Biochemist: A tryptophan on one strand of the target catches my eye. What are we looking at?

Structural biologist: A site formed by strands and a helix in UDP-glucose 4-epimerase from Paraburkholderia, possibly just one domain of it, faced by a 94-residue minibinder. Every structure and outcome here is computed, with no measured affinity behind it.

Biochemist: The target sequence is MTISGNVSDDDWSVIATTHPTHGGFDCSIQLSHHTPEGIFKHEFMHSSIFPTEREAILAGLREGMDWVRLKMANTMSIQPLDE

The starting binder is SEFELTLNMLGGRTITATFSADEDSEEAERELLELIVETVKLVLDIFVGSDPELLANIKANFKERRANSEDPEEIVAYSALIRYLDRMLARFEQ

A model of the two together, with the target as the first chain:
Amino acid sequence: MTISGNVSDDDWSVIATTHPTHGGFDCSIQLSHHTPEGIFKHEFMHSSIFPTEREAILAGLREGMDWVRLKMANTMSIQPLDE
Amino acid sequence: SEFELTLNMLGGRTITATFSADEDSEEAERELLELIVETVKLVLDIFVGSDPELLANIKANFKERRANSEDPEEIVAYSALIRYLDRMLARFEQ
């Protein structure tokens, strides 16, 4: 059974997909977010192999959403310094 | 099989969690439901956890959804999320 999960809002998305391997399950993570210049996309594999699909997908979604939160905090911090 | 749950944020923003599996079975559907519950907990922790007013609004919305549901598994899922929200909100009562 292959499971995929997506968490998104209007400005970003995180997709986690599990794949069976010899050691258990790995997880690929695809994330995107809007910037003033367009849509930024990044794709990577979670560094760990997990014994279950549930653990793999939750770990992938957590890592992707942590990344998006940090990026959104940087881009959402608007300070009127030189107006 | 596909399950989805949307969280209503402030300012008209929504966060949606969607899960799909390549088979239609009771085991797949149960797994997707458990995943969506755990994922909503992650969303609450990561994006909402410092905003007690938003947490309370989401809790009220989940209580309404539970009250309108006739599916026993859905009722259990919302109850678990409401308990999780209660624990999160307890941090602000000091």

How do they meet?

Structural biologist: The binder's second strand pairs with the target's backbone from Thr2 to Ser8. Its first helix lies along the target's helix from Arg54 to Arg69, and its Ile15 and Phe47 rest against that tryptophan, Trp12.

Biochemist: Taking each step against the running best, what does I15V+E34M do?

Structural biologist: Predicted binding is about the same, so we keep the starting design. The smaller Val15 still reaches the target's Trp12. Met34 trades a salt bridge with the target's Arg54 for packing against it, so that charge pair seems dispensable here.

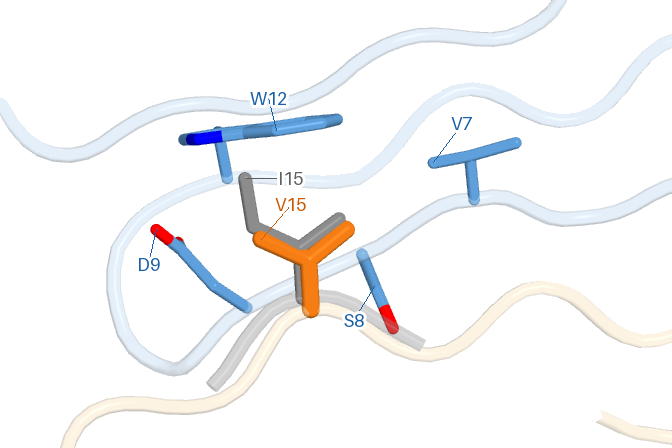
I15V near the target's Val7, Asp9 and Trp12, with the old side chain gray, the new one orange and target residues blue. Here and below, any dashes link polar atoms that lie close in one sampled model; the text counts only contacts that most of the models share.

Biochemist: And A28Q+L35F?

Structural biologist: That is predicted to bind worse. In the binder's first helix, Leu35 nestles among the target's Ile3, Arg54, Ile57 and Leu58; Phe35 loses Leu58, while Gln28 only grazes Ile3. The binder's Glu31 also nears the target's like-charged Glu53, and contacts with Met1 and Thr2 are lost. The rigid ring may fit poorly, though neither change is isolated.

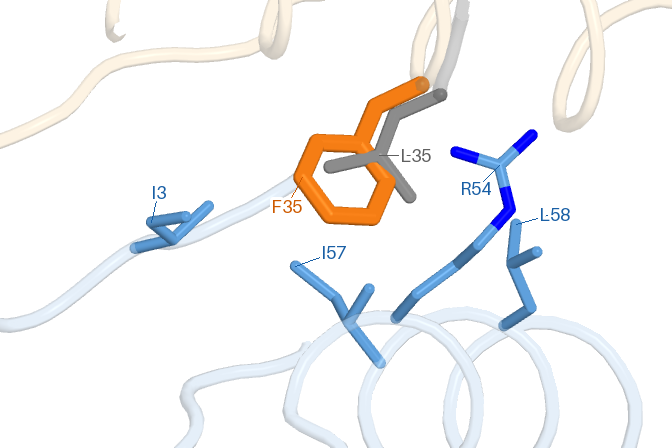
L35F among the target's Ile3, Arg54, Ile57 and Leu58.

Biochemist: What about A21L+D22H+E38F+I46S?

Structural biologist: Expect a large reduction in affinity. Asp22, in the loop after the binder's pairing strand, hydrogen-bonds to the target's Thr2, and His22 gives that up. Small, polar Ser46 loses Ile46's grip on the target's Met65 and Arg69. Leu21 and Phe38 add contacts with the target's Ile3 and Arg54 respectively, but both ends of the interface appear loosened.

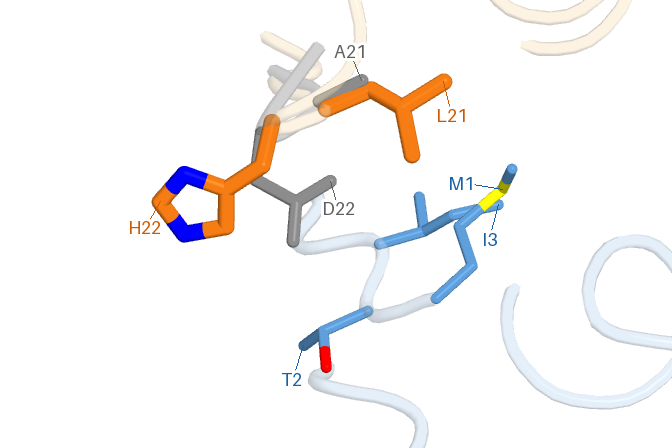
D22H and A21L beside the target's Met1, Thr2 and Ile3.

Biochemist: How does I15V+E23L+A28L+I46V fare?

Structural biologist: It is predicted to bind worse. Val15 keeps the target's Trp12, both new leucines meet Met1, and Val46 adds Arg62 to its neighbours. However, the binder's Ser20 and Asp22 each lose a hydrogen bond, and Ala21 slips off Met1. The contacts don't single out a cause.

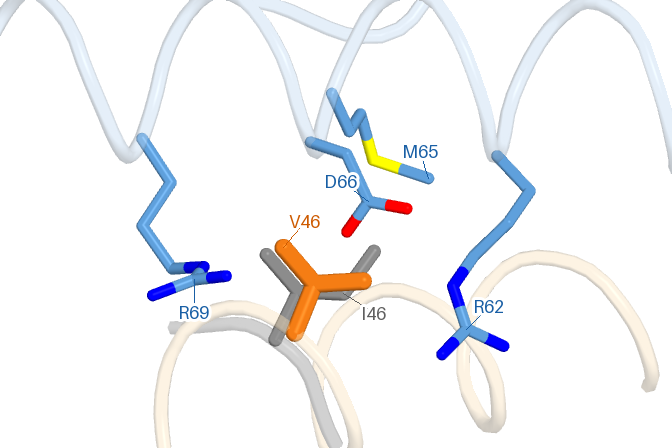
I46V beside the target's Arg62, Met65, Asp66 and Arg69.

Biochemist: What happens to the pairing strand with R13N+A17N?

Structural biologist: Expected affinity hardly moves. Asn13 abandons Arg13's salt bridge to the target's Asp9, while Asn17 settles against Val7. Either the bridge is worth little, as exposed ones often are, or the effects cancel.

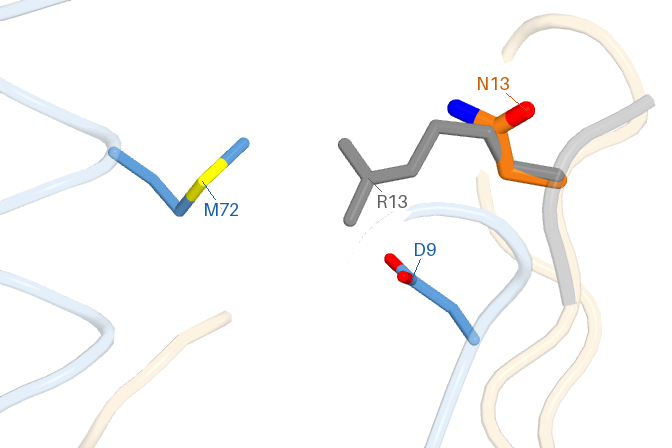
R13N with the target's Asp9 and Met72.

Biochemist: And adding positive charge with T14K+E23K?

Structural biologist: No real difference is predicted. Lys14 skims the target's Ser8 and Asp9 as threonine did, and Lys23 leans on Met1 as glutamate did. Neither charge finds a steady partner.

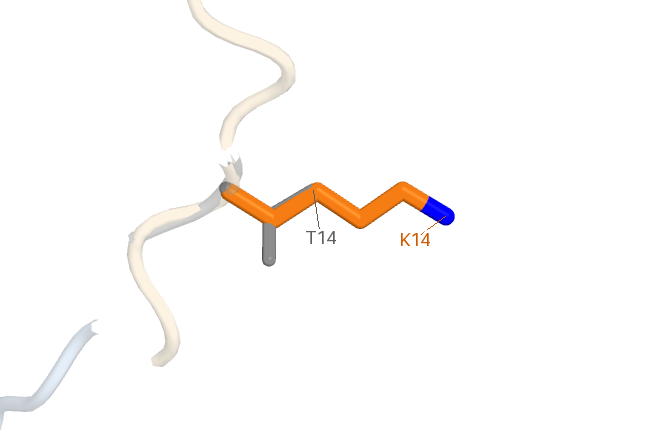
T14K, with no target residue close enough to be drawn.

Biochemist: What comes of D22E+V48F+E53K+N57H?

Structural biologist: Again, predicted binding stays level. Glu22 loses some of aspartate's hydrogen bonding but keeps the backbone pairing with the target's Thr2, which may be what matters. The binder's Lys53 just brushes the target's Asp82; Phe48 and His57 make no lasting contact.

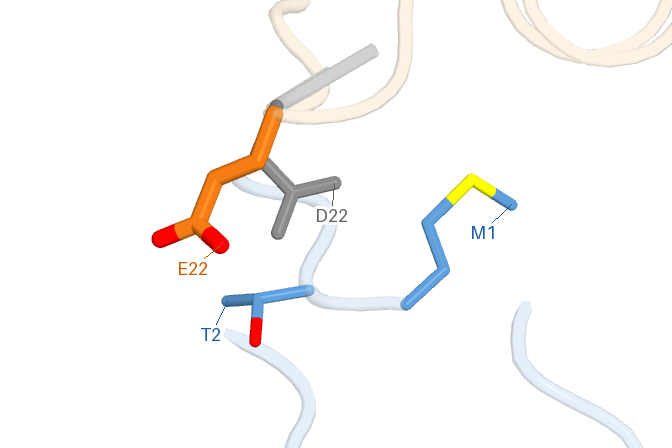
D22E beside the target's Met1 and Thr2.

Biochemist: And R13N+E38Y?

Structural biologist: That is expected to leave affinity much as it was. Asn13 now hydrogen-bonds to the target's Asp9 in place of the salt bridge. Tyr38 keeps Leu58 and adds Arg54, while the binder's Ser20 loses a hydrogen bond to Ser4. The ring is accommodated without evident benefit.

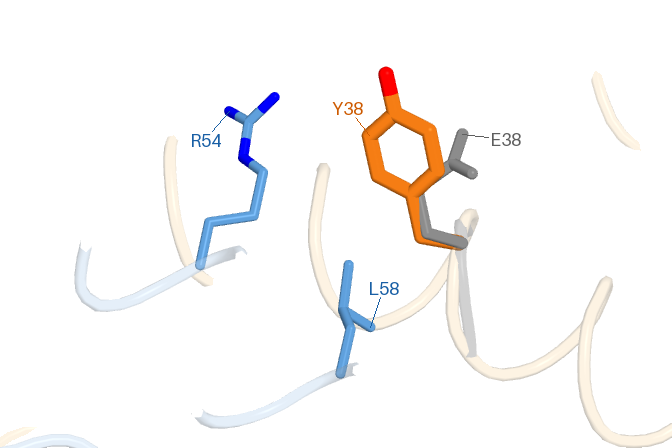
E38Y against the target's Arg54 and Leu58.

Biochemist: What does A17V+L35I+S50G+Y78F give?

Structural biologist: A predicted tie, so the starting design remains the running best. Val17 sits closer against the target's Val7, but Ile35 holds only Arg54 and Ile57, losing Ile3 and Leu58. That Ser20 hydrogen bond goes again, and binder positions 50 and 78 stay clear of the target.

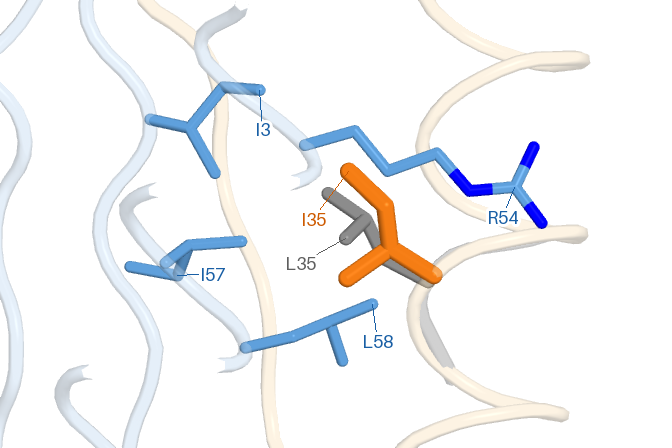
L35I with the target's Ile3, Arg54, Ile57 and Leu58.

Biochemist: And L35I+I36A?

Structural biologist: This pair is predicted to bind better and becomes the running best. Ile35 lets go of the target's Leu58 but this time retains Ile3 alongside Arg54 and Ile57, and the gain comes despite the same Ser20 loss. Position 36 has no steady target contact, though shrinking it might let the helix settle differently. Since L35I also appears in a tie, it can't take the credit alone.

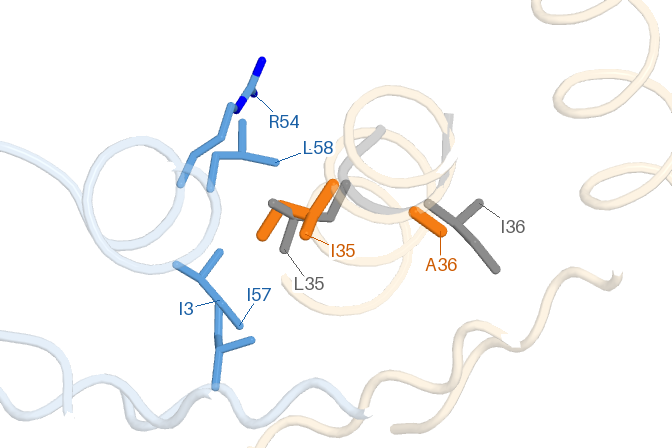
L35I and I36A near the target's Ile3, Arg54, Ile57 and Leu58.

Biochemist: From that design, what does I35Y+I46L do?

Structural biologist: It is expected to reduce affinity. Tyr35 adds a hydrogen bond to the backbone of the target's Arg54, and there are gains at Ser4 and Val7. But the binder's Glu31 loses its salt bridge to Arg54, Glu34 its packing there, and Phe19 its contact with Ile57. Leu46 also loses the target's Arg69. As with phenylalanine, a ring at 35 may disturb its surroundings.

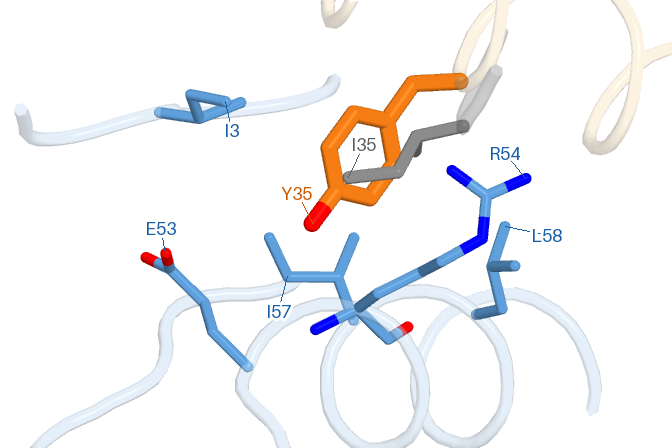
I35Y among the target's Ile3, Glu53, Arg54, Ile57 and Leu58.

Biochemist: How about A21S+D22I+A28W+I46L?

Structural biologist: That is predicted to bind far worse. Ile22 parts from the target's Thr2, and Ser21 only grazes Met1 and Thr2. Bulky Trp28 reaches Ile3, Arg54 and Ile57, while the binder's Ile35 loses Ile3 and Thr39 loses Leu61. Leu46 shifts from Arg62 and Met65 to Met72, keeping Arg69. Together these suggest a displaced helix.

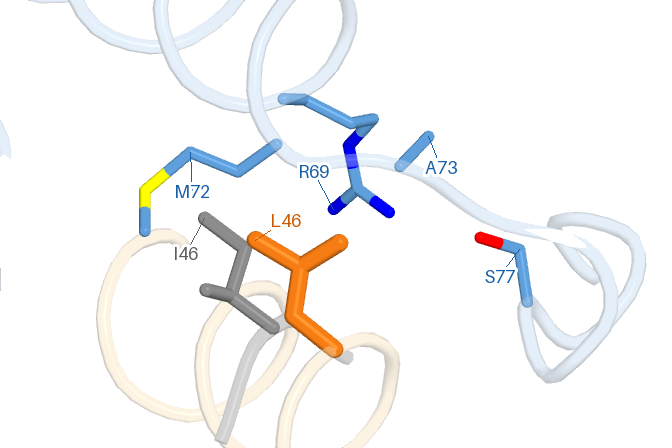
I46L near the target's Arg69, Met72, Ala73 and Ser77, with the old binder laid onto the new pose.

Biochemist: And T16H+L32F?

Structural biologist: Expected affinity falls. His16 preserves the backbone pairing with the target's Ser8. Phe32 presses on Ile3, which leucine only skimmed, but again the binder's Ile35 loses Ile3 and Thr39 loses Leu61. Added bulk may be propping the helix away, although the histidine could contribute.

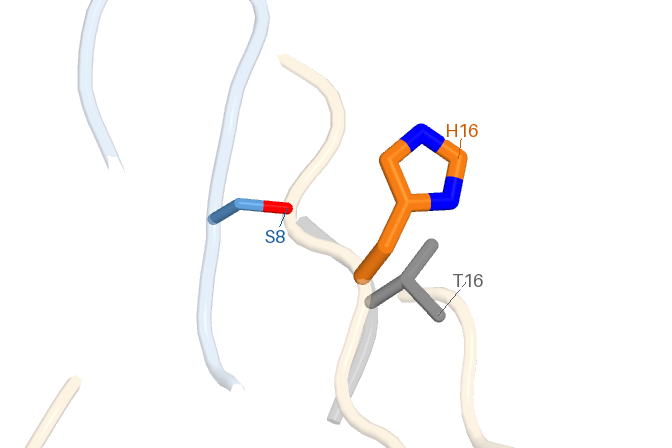
T16H beside the target's Ser8.

Biochemist: What about T14K+F19I+N68R+F92A?

Structural biologist: Those changes are expected to enhance affinity, and all carry forward into the running best. On the pairing strand, Phe19 lay against the target's Gly5, Ile57 and Leu61, whereas Ile19 only lightly meets Ile3, Ser4, Gly5 and Leu61. Lys14 remains peripheral, and positions 68 and 92 are off the interface. Branched isoleucine suits strands and might ease crowding, but the contacts don't explain the gain.

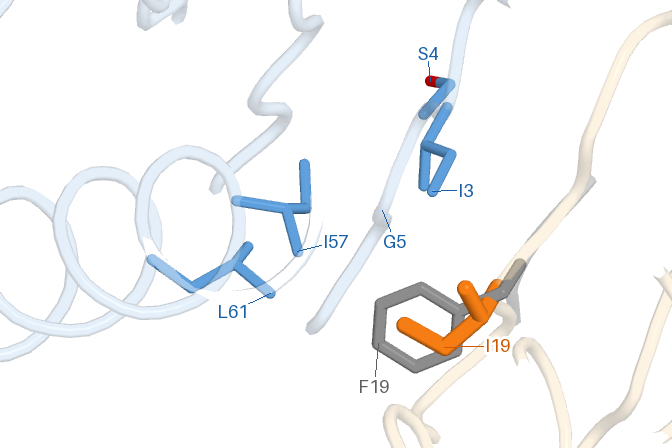
F19I near the target's Ile3, Gly5, Ile57 and Leu61.

Biochemist: Then S20T+R68N+S69A+E93N?

Structural biologist: Predicted binding is essentially unchanged, so the running best stands. Thr20 pairs with the target's Ser4 through the backbone, just as serine did, and the other positions make no steady contact. Reverting 68 here suggests its arginine is not essential.

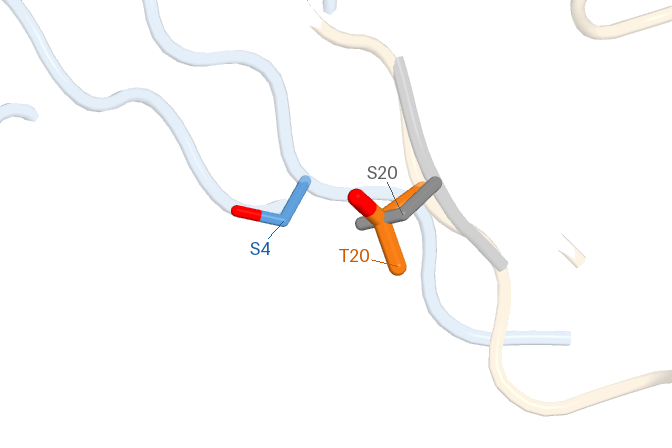
S20T beside the target's Ser4.

Biochemist: And I15L+D22K+E38W+F47Y?

Structural biologist: It is predicted to bind worse. Leu15 adds the target's Val7, Trp38 keeps Leu58, and Tyr47 retains Trp12, Met65 and Arg69 while hydrogen-bonding to the Met65 backbone. But Lys22 loses the hydrogen bonds to Thr2. That is a plausible cause, since histidine and isoleucine at 22 also lose them in designs that fare poorly.

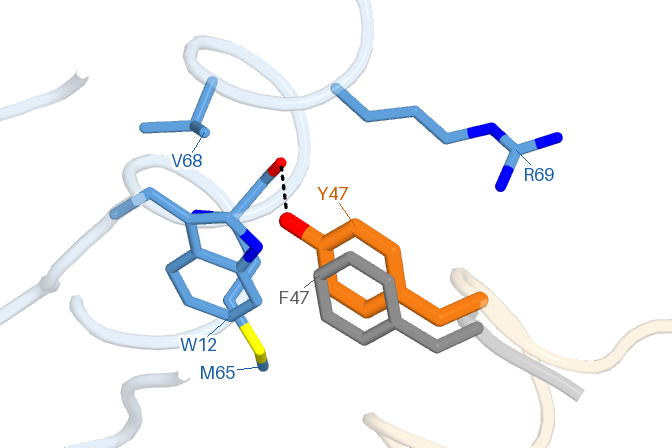
F47Y among the target's Trp12, Met65, Val68 and Arg69.

Biochemist: Which design is best overall?

Structural biologist: The one carrying T14K+F19I+L35I+I36A+N68R+F92A. It is predicted to bind far better than the start, with a confidently modelled interface. Its sequence is SEFELTLNMLGGRKITATISADEDSEEAERELLEIAVETVKLVLDIFVGSDPELLANIKANFKERRARSEDPEEIVAYSALIRYLDRMLARAEQ

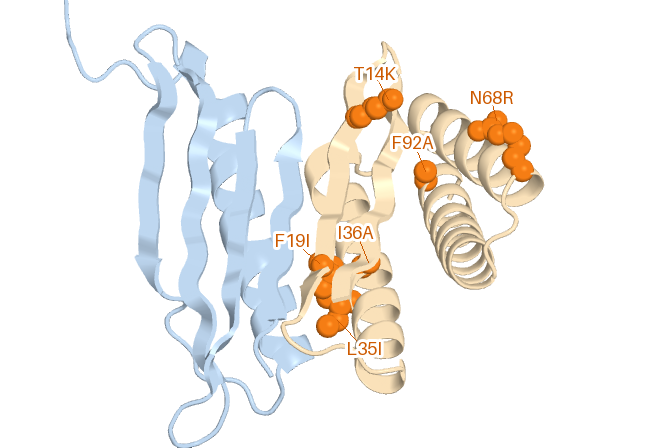
The final complex, with the target pale blue, the binder pale orange and side chains that differ from the start as orange spheres.

Biochemist: So what does this target want from a binder?

Structural biologist: The predictions favor an intact strand pairing, with binder positions 16, 18, 20 and 22 bonded to the backbones of the target's Ser8, Asn6, Ser4 and Thr2. Aspartate or glutamate at 22 preserves it, and isoleucine suits 19.

They also favor closely fitted hydrophobic side chains on the binder: Ile35 against the target's Ile3 and Ile57, Leu42 and Ile46 around Arg62 and Met65, and Ile15 and Phe47 at Trp12. The binder's Thr39 covers Leu61 and Val43 meets Met65. Salt bridges from its Arg13 to Asp9 and Glu34 to Arg54 look more negotiable.

With the caution that changes always come in groups, the predictions argue against rings at binder positions 32 and 35, enlarging Ala28, replacing Ile46, and anything that pulls position 22 off the target's Thr2.